User: An isoleucine lodged among arginines and a lysine marks this site on a DUF5333 domain-containing protein from Rhodobacterales.

Target: MTLRPLCLTLAALLTSAPAFADLKDERRISEGLITVGIAYEISEVCPDISARKIRGLRYLLALKSAASGLGYSSDEIDAYIDDDVEKDRLEVIARQRLAALGARKGDVAAHCAVGRAQVAQDTQVGRLLNPR

Starting nanobody: DVQLVESGGGLVHPGGSLRLSCAASGRTNFIYIMGWFRQAPGKDREFVAAIRWSSGSTYYADSVQGRFTISRDNDKNSVYLQMNSLKPEDTAVYYCAAEIASIKNGGYELEDYWGRGTQVTVSS

In silico complex, binder last:
């Protein structure tokens, strides 16, 4: 009898469930939410660009379906979506990506330019925007 | 062109019921999602309920879950909102909304469509 096989088995059980069940580590889901956040921020800042709210709803529901297909329960998904700490983290990332695209906080013209470029390039962000 | 036409709004007492209807008319090739948003005075437009057209799956805002029921008629490109146990907080203009694909002038167009809205007032 060796303690290594038992310890490894017990350690794997203790560490695997929480780490493998964490929606924040699912890149497809978090990247999708960041995409929506970028589109939302552009539409809020730029008066000449609106959000396609119905397309956005369908996109969010598709993300929820993808999370369900990965094995997360509706309760886990709803808890993730409603988690204010996670929302704040994703908002920081969205703001950072907007700044990298040239749209710094407070710069209305830059947000409009970024939004129009996203539309012209047919990015996922651009598909959620309606330029006027 | 595609148009969304709402009906069924009105004035009701708290605890009462209303049924809203919305039909999509015009050149509709595919409906992806159709449902309802509402806007109370001085507030942003908020999601109420929707149906994904392909699956028939329904979705509700937490504030209406258990009180409102969305349904559809595929043949009529229509959705319905049965609103029960109405509260003063439900007072708003209710907008039908849909994401619809259409073919126009040799091109594929996928757009958000909004109805003009129908007033629902819940008052004693």
């Amino acid at each position: 009898m060796t303690l290594r096989p038992l310890c490894l088995t017990l350690a794997a059980l203790l560490t695997s469930a929480p780490a493998f069940a964490d929606l924040k580590d699912e890149r497809r889901i978090s990247e999708g939410l960041i995409t929506v956040g970028i589109a939302y921020e552009i539409s809020e800042v730029c008066p000449d660009i609106s959000a396609r709210k119905i397309r956005g709803l369908r996109y969010l529901l598709a993300l929820k379906s993808a999370a369900s297909g990965l094995g997360y329960s509706s309760d886990e998904i709803d808890a993730y979506i409603d988690d204010d700490v996670e929302k704040d983290r994703l908002e920081v990332i969205a703001r950072q990506r907007l700044a990298a695209l040239g749209a710094r906080k407070g710069d209305v013209a830059a947000h409009c330019a970024v939004g129009r470029a996203q539309v012209a390039q047919d990015t996922q962000v651009g598909r959620l925007l309606n330029p006027r | 062109d595609v148009q969304l036409v709402e009906s069924g709004g009105g004035l009701v007492h708290p605890g009462g019921s209303l049924r809203l209807s919305c039909a999509a008319s015009g050149r509709t090739n595919f409906i992806y999602i159709m449902g309802w948003f509402r806007q109370a005075p001085g507030k942003d437009r908020e999601f109420v309920a929707a149906i994904r057209w392909s699956s028939g799956s329904t979705y509700y805002a937490d504030s209406v879950q258990g009180r409102f029921t969305i349904s559809r008629d595929n043949d009529k490109n229509s959705v319905y909102l049965q609103m029960n146990s109405l509260k003063p907080e439900d007072t708003a203009v209710y907008y039908c909304a849909a994401e619809i694909a259409s073919i126009k002038n040799g091109g594929y167009e996928l757009e958000d469509y909004w109805g003009r809205g129908t007033q629902v007032t819940v008052s004693s």

How do they meet?

Reply: Every structure and outcome here is computed, with no experiment behind it. That isoleucine, target I54, lies near the start of a helix, surrounded by binder F37 and W114 from the framework and A97, E99 and D112 from CDR3. Further along, target L57 meets binder I33, F37 and F47. Binder E99 forms salt bridges with target R55 and R58, and binder E111 with target R52.

User: Would the binder's I33T variant bind more weakly or more strongly than the start?

Reply: Far more weakly, the predictions say. In CDR1, I33 rests against target L57 and R58, whereas with threonine the binder finds no reliable placement. A smaller, more polar side chain probably covers the leucine and the arginine's hydrocarbon stem poorly.

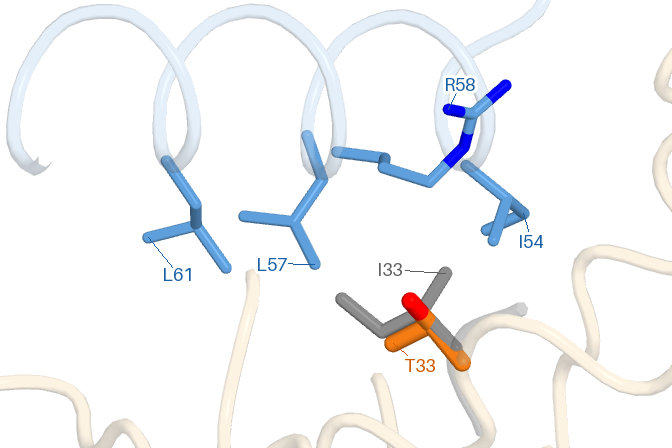
I33T is overlaid on the earlier pose near target I54, L57, R58 and L61, with the old side chain gray, the new one orange and target residues blue. The close-ups each come from a single predicted structure, whose polar contacts are dashed; the description keeps to bonds found in a majority of the models.

User: Does I33K improve binding?

Reply: No, a large regression is predicted. The isoleucine's contacts with target L57 and R58 again give way to an uncertain pose. Lysine is long but unbranched, and its positive charge may be unwelcome beside the arginine.

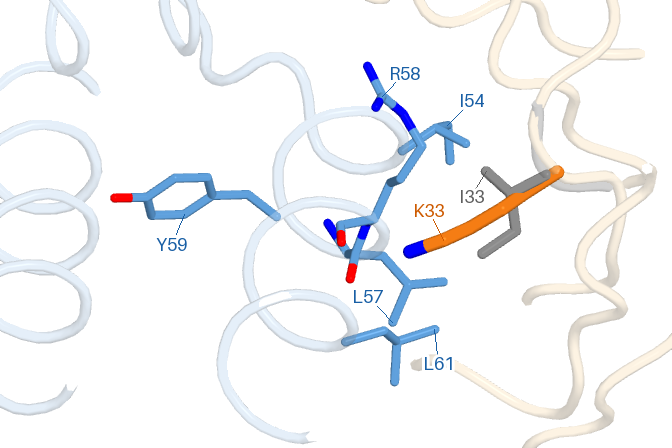
I33K is overlaid on the earlier pose near target L57, R58 and L61.

User: With Y59Q, would you call the binder stronger or weaker?

Reply: Weaker, as modelled. Binder Y59 in CDR2 lies against target L61, and glutamine keeps that contact. The broad aromatic ring plausibly makes a better surface for leucine than a flexible amide does.

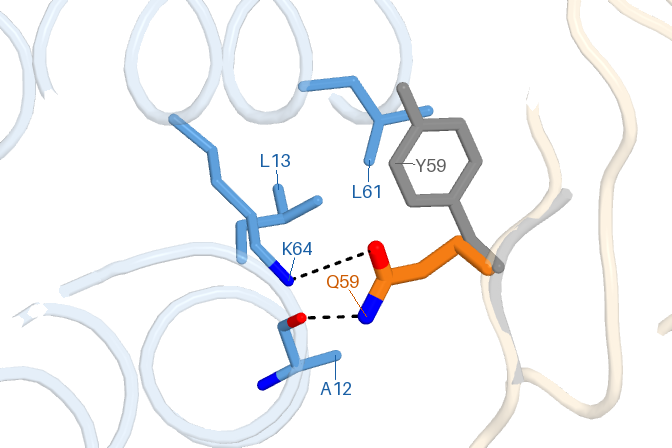
Y59Q is shown near target L61 and K64, with the old binder laid onto the new pose.

User: Would L110W bind more weakly or more strongly?

Reply: Much more weakly, by prediction. L110 in CDR3 leans on target R55 and hydrogen-bonds to it through the binder's backbone. Tryptophan keeps the bond but loses the packing, perhaps because its rigid ring fits badly. Binder D44 also comes near the like-charged target E44.

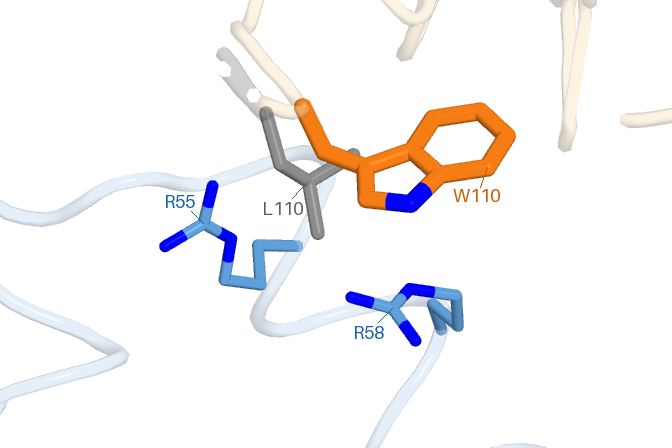
L110W is shown beside target R55 and R58.

User: Is D112I an improvement?

Reply: No, it is predicted to be far worse. D112 in CDR3 touches target R52 and I54 and hydrogen-bonds to the backbone of target K53, I54 and R55, apparently capping the start of the helix. An isoleucine side chain cannot make such bonds, and no dependable pose emerges.

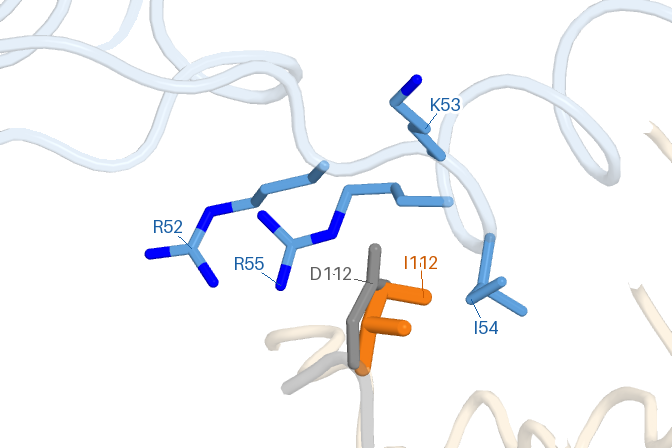
D112I is overlaid on the earlier pose near target R52, K53, I54 and R55.

User: If L110E were made, would the binder be stronger or weaker?

Reply: Stronger, in the predictions. Glutamate retains the backbone hydrogen bond to target R55 and replaces leucine's packing with a salt bridge to that arginine. A negative charge seems well suited to this basic patch. The L110E variant becomes the best design so far, and the swap carries forward.

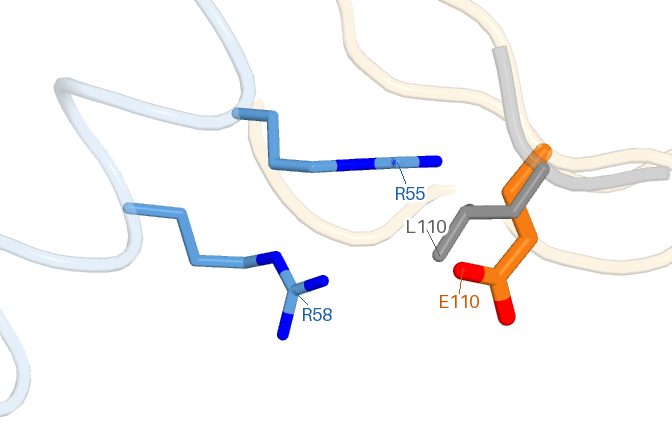
L110E is shown beside target R55 and R58.

User: Would adding I33D weaken or strengthen that design?

Reply: It is expected to weaken it greatly. The packing against target L57 and R58 is replaced by no convincing arrangement. Although aspartate could in principle pair with the arginine, it probably puts charge where the leucine needs a nonpolar neighbour.

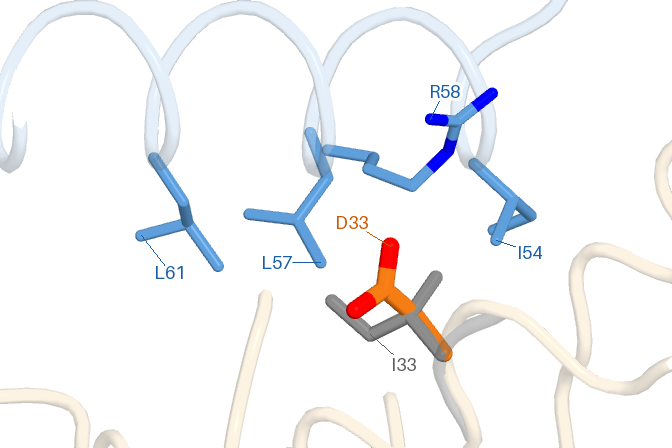
I33D is overlaid on the earlier pose near target I54, L57, R58 and L61.

User: Does I33A improve binding?

Reply: No, predicted binding falls sharply. Where isoleucine reaches target L57 and R58, alanine leaves the binder without a settled position. Since alanine is also nonpolar, this suggests that size matters here too.

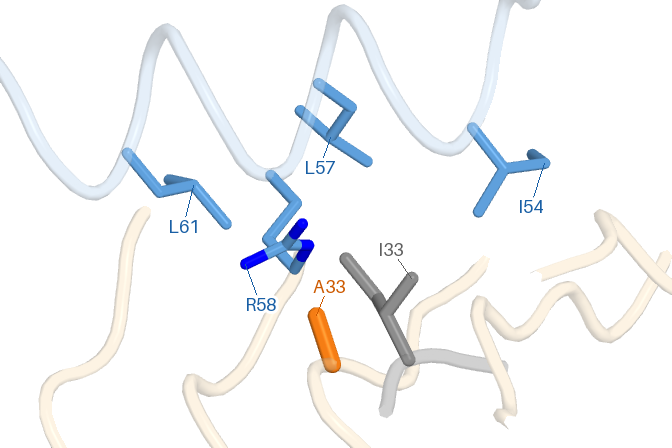
I33A is shown with target I54, L57, R58 and L61.

User: Would you call D112T stronger or weaker?

Reply: Far weaker, as computed. Aspartate's hold on the backbone of target K53 through R55 gives way to an unresolved pose. Threonine can form hydrogen bonds, but it is neutral and has less reach, either of which may spoil the cap.

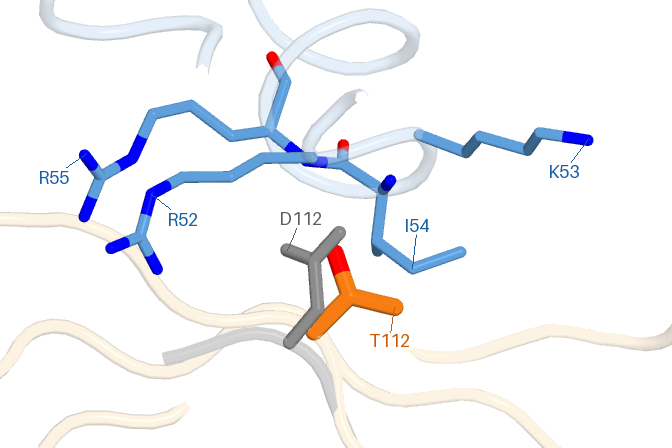
D112T is overlaid on the earlier pose near target R52, K53, I54 and R55.

User: Would D112N bind more weakly or more strongly than the best design so far?

Reply: Much more weakly, according to the predictions. Asparagine preserves both the packing with target R52 and I54 and the backbone hydrogen bonds. Elsewhere, binder I33 loses target R58 and binder F37 loses target L57. With the local contacts intact, the missing negative charge is the likely cause, since a helix start lined with basic residues favors an anion.

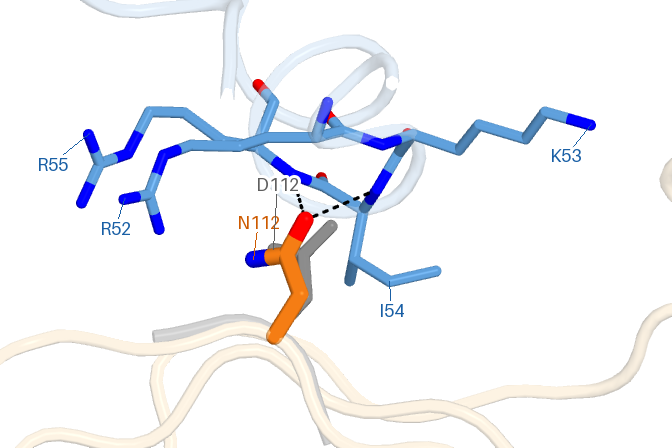
D112N is shown with target R52, K53, I54 and R55.

User: Does R52L, at the binder's own R52, represent an improvement?

Reply: Yes, a predicted improvement. This CDR2 arginine only grazes target A62, and leucine only grazes target R58, so the contacts do not explain the gain. Removing a positive charge near a basic surface may help. The best design so far now carries R52L/L110E.

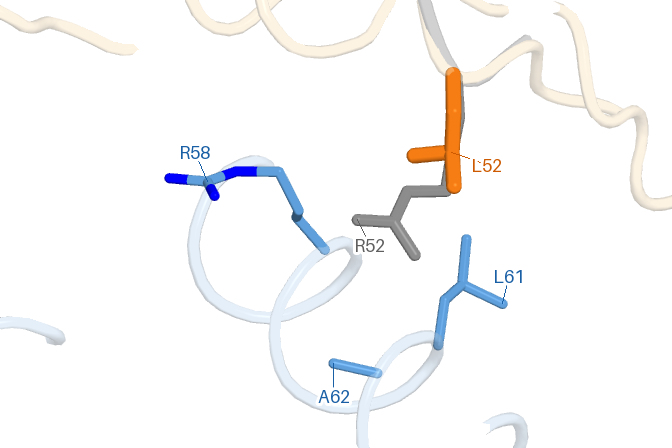
Binder R52L is shown with target R58, L61 and A62.

User: If D112E were made, would the result be stronger or weaker?

Reply: Weaker, as modelled. Glutamate still touches target R52 and I54 and adds packing with K53. It keeps the hydrogen bonds to the backbone of target K53 and I54 but loses the one to R55. The retained charge probably limits the damage, while the extra length fits the cap less well.

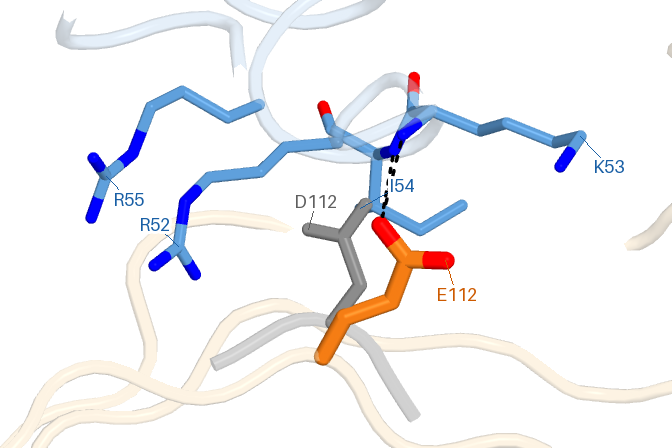
D112E is shown with target R52, K53, I54 and R55.

User: Would N29S bind more weakly or more strongly?

Reply: Probably neither; the predictions are roughly equal. Neither asparagine nor serine at this CDR1 position makes lasting contact with the target, and the swap is not kept.

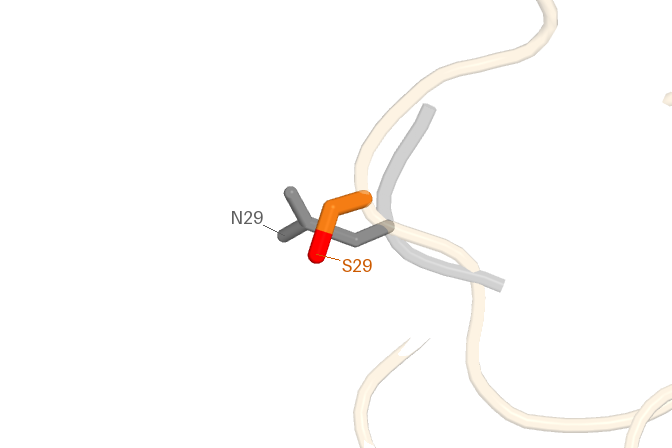
N29S is shown with no target residue near enough to draw.

User: Does N105G improve binding?

Reply: No, computed binding is neither better nor worse. This CDR3 position has no consistent target partner before or after, so its side chain appears to matter little to the interface. N105 stays.

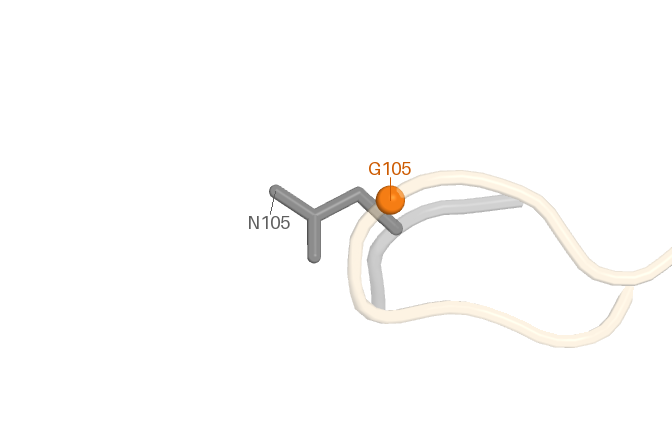
N105G is shown with no target residue near enough to draw.

User: Would you call A98L stronger or weaker?

Reply: Weaker, by prediction. Alanine and leucine at this CDR3 position both just brush target I54, but other contacts shift. Binder F37 gains target K53, binder L52 gains target L61, and binder D44 approaches the like-charged target E44. Binder E111 loses its salt bridge to target R52, while binder D112 loses its packing there and its hydrogen bond to target K53. The added bulk may nudge the binder off the helix start.

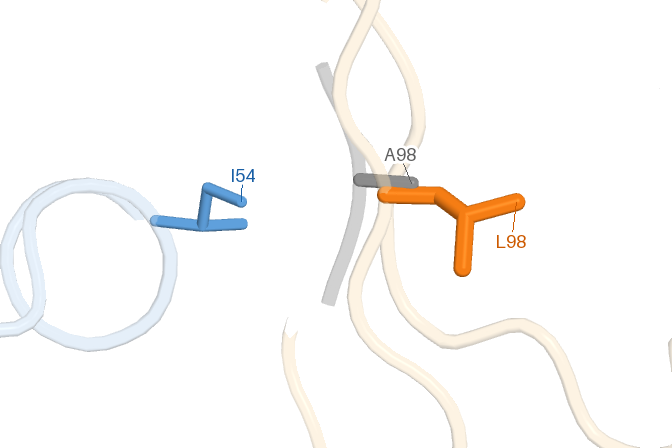
A98L is shown beside target I54.

User: Would A98Q bind more weakly or more strongly?

Reply: Neither; it is predicted to be comparable, so A98 stays. Glutamine, like alanine, scarcely meets target I54. Binder I33 gains target I54, and binder F37 trades target L57 for K53. Binder D44 nears target E44 as binder D62 leaves target D78, exchanging one like-charge pairing for another. Binder E111 again loses its salt bridge, but D112 keeps its contacts, which may be why glutamine is tolerated better than leucine.

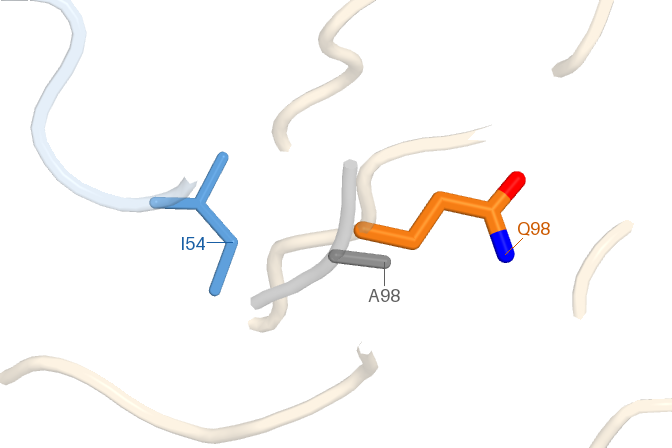
A98Q is shown beside target I54.

User: Is Y32S an improvement?

Reply: No, a regression is predicted. Y32 in CDR1 lies against target R58, which serine hardly reaches. Binder E110 gains a salt bridge to that arginine, but this apparently does not make up for losing the ring.

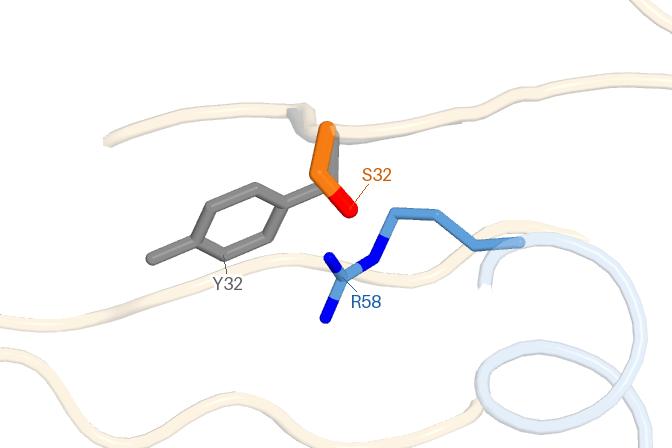
Y32S is shown beside target R58.

User: Which design is best overall?

Reply: The R52L/L110E variant, which is predicted to bind far better than the start, although its modelled interface is only moderately confident.

Its sequence: DVQLVESGGGLVHPGGSLRLSCAASGRTNFIYIMGWFRQAPGKDREFVAAILWSSGSTYYADSVQGRFTISRDNDKNSVYLQMNSLKPEDTAVYYCAAEIASIKNGGYEEEDYWGRGTQVTVSS

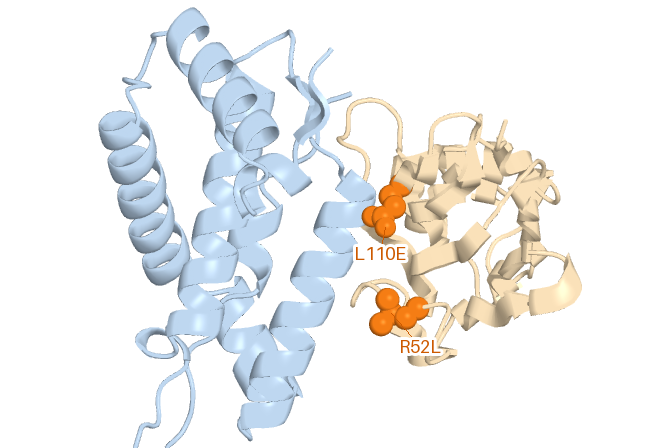
The whole final complex shows the target in pale blue, the binder in pale orange and the R52L/L110E side chains as orange spheres.

User: What does this target want from a binder?

Reply: The predictions favor nonpolar cover for target I54, L57 and L61, with acidic side chains facing the nearby arginines. On the binder, they favor aspartate at 112, whose charge and length both seem to suit the helix start, and isoleucine at 33 over the smaller, polar or charged alternatives tried. They also prefer glutamate at 110 against target R55, leucine over arginine at binder position 52, and tyrosines at 32 and 59 against target R58 and L61. Binder F37, F47, A97 and W114 complete the packing, and E99 and E111 supply salt bridges, though no swap tests these.

The predictions argue against neutral residues at binder position 112, tryptophan at 110, leucine at 98 and, by inference, added positive charge near the target's arginines. The swaps away from the interface, at 29 and 105, bring no expected gain.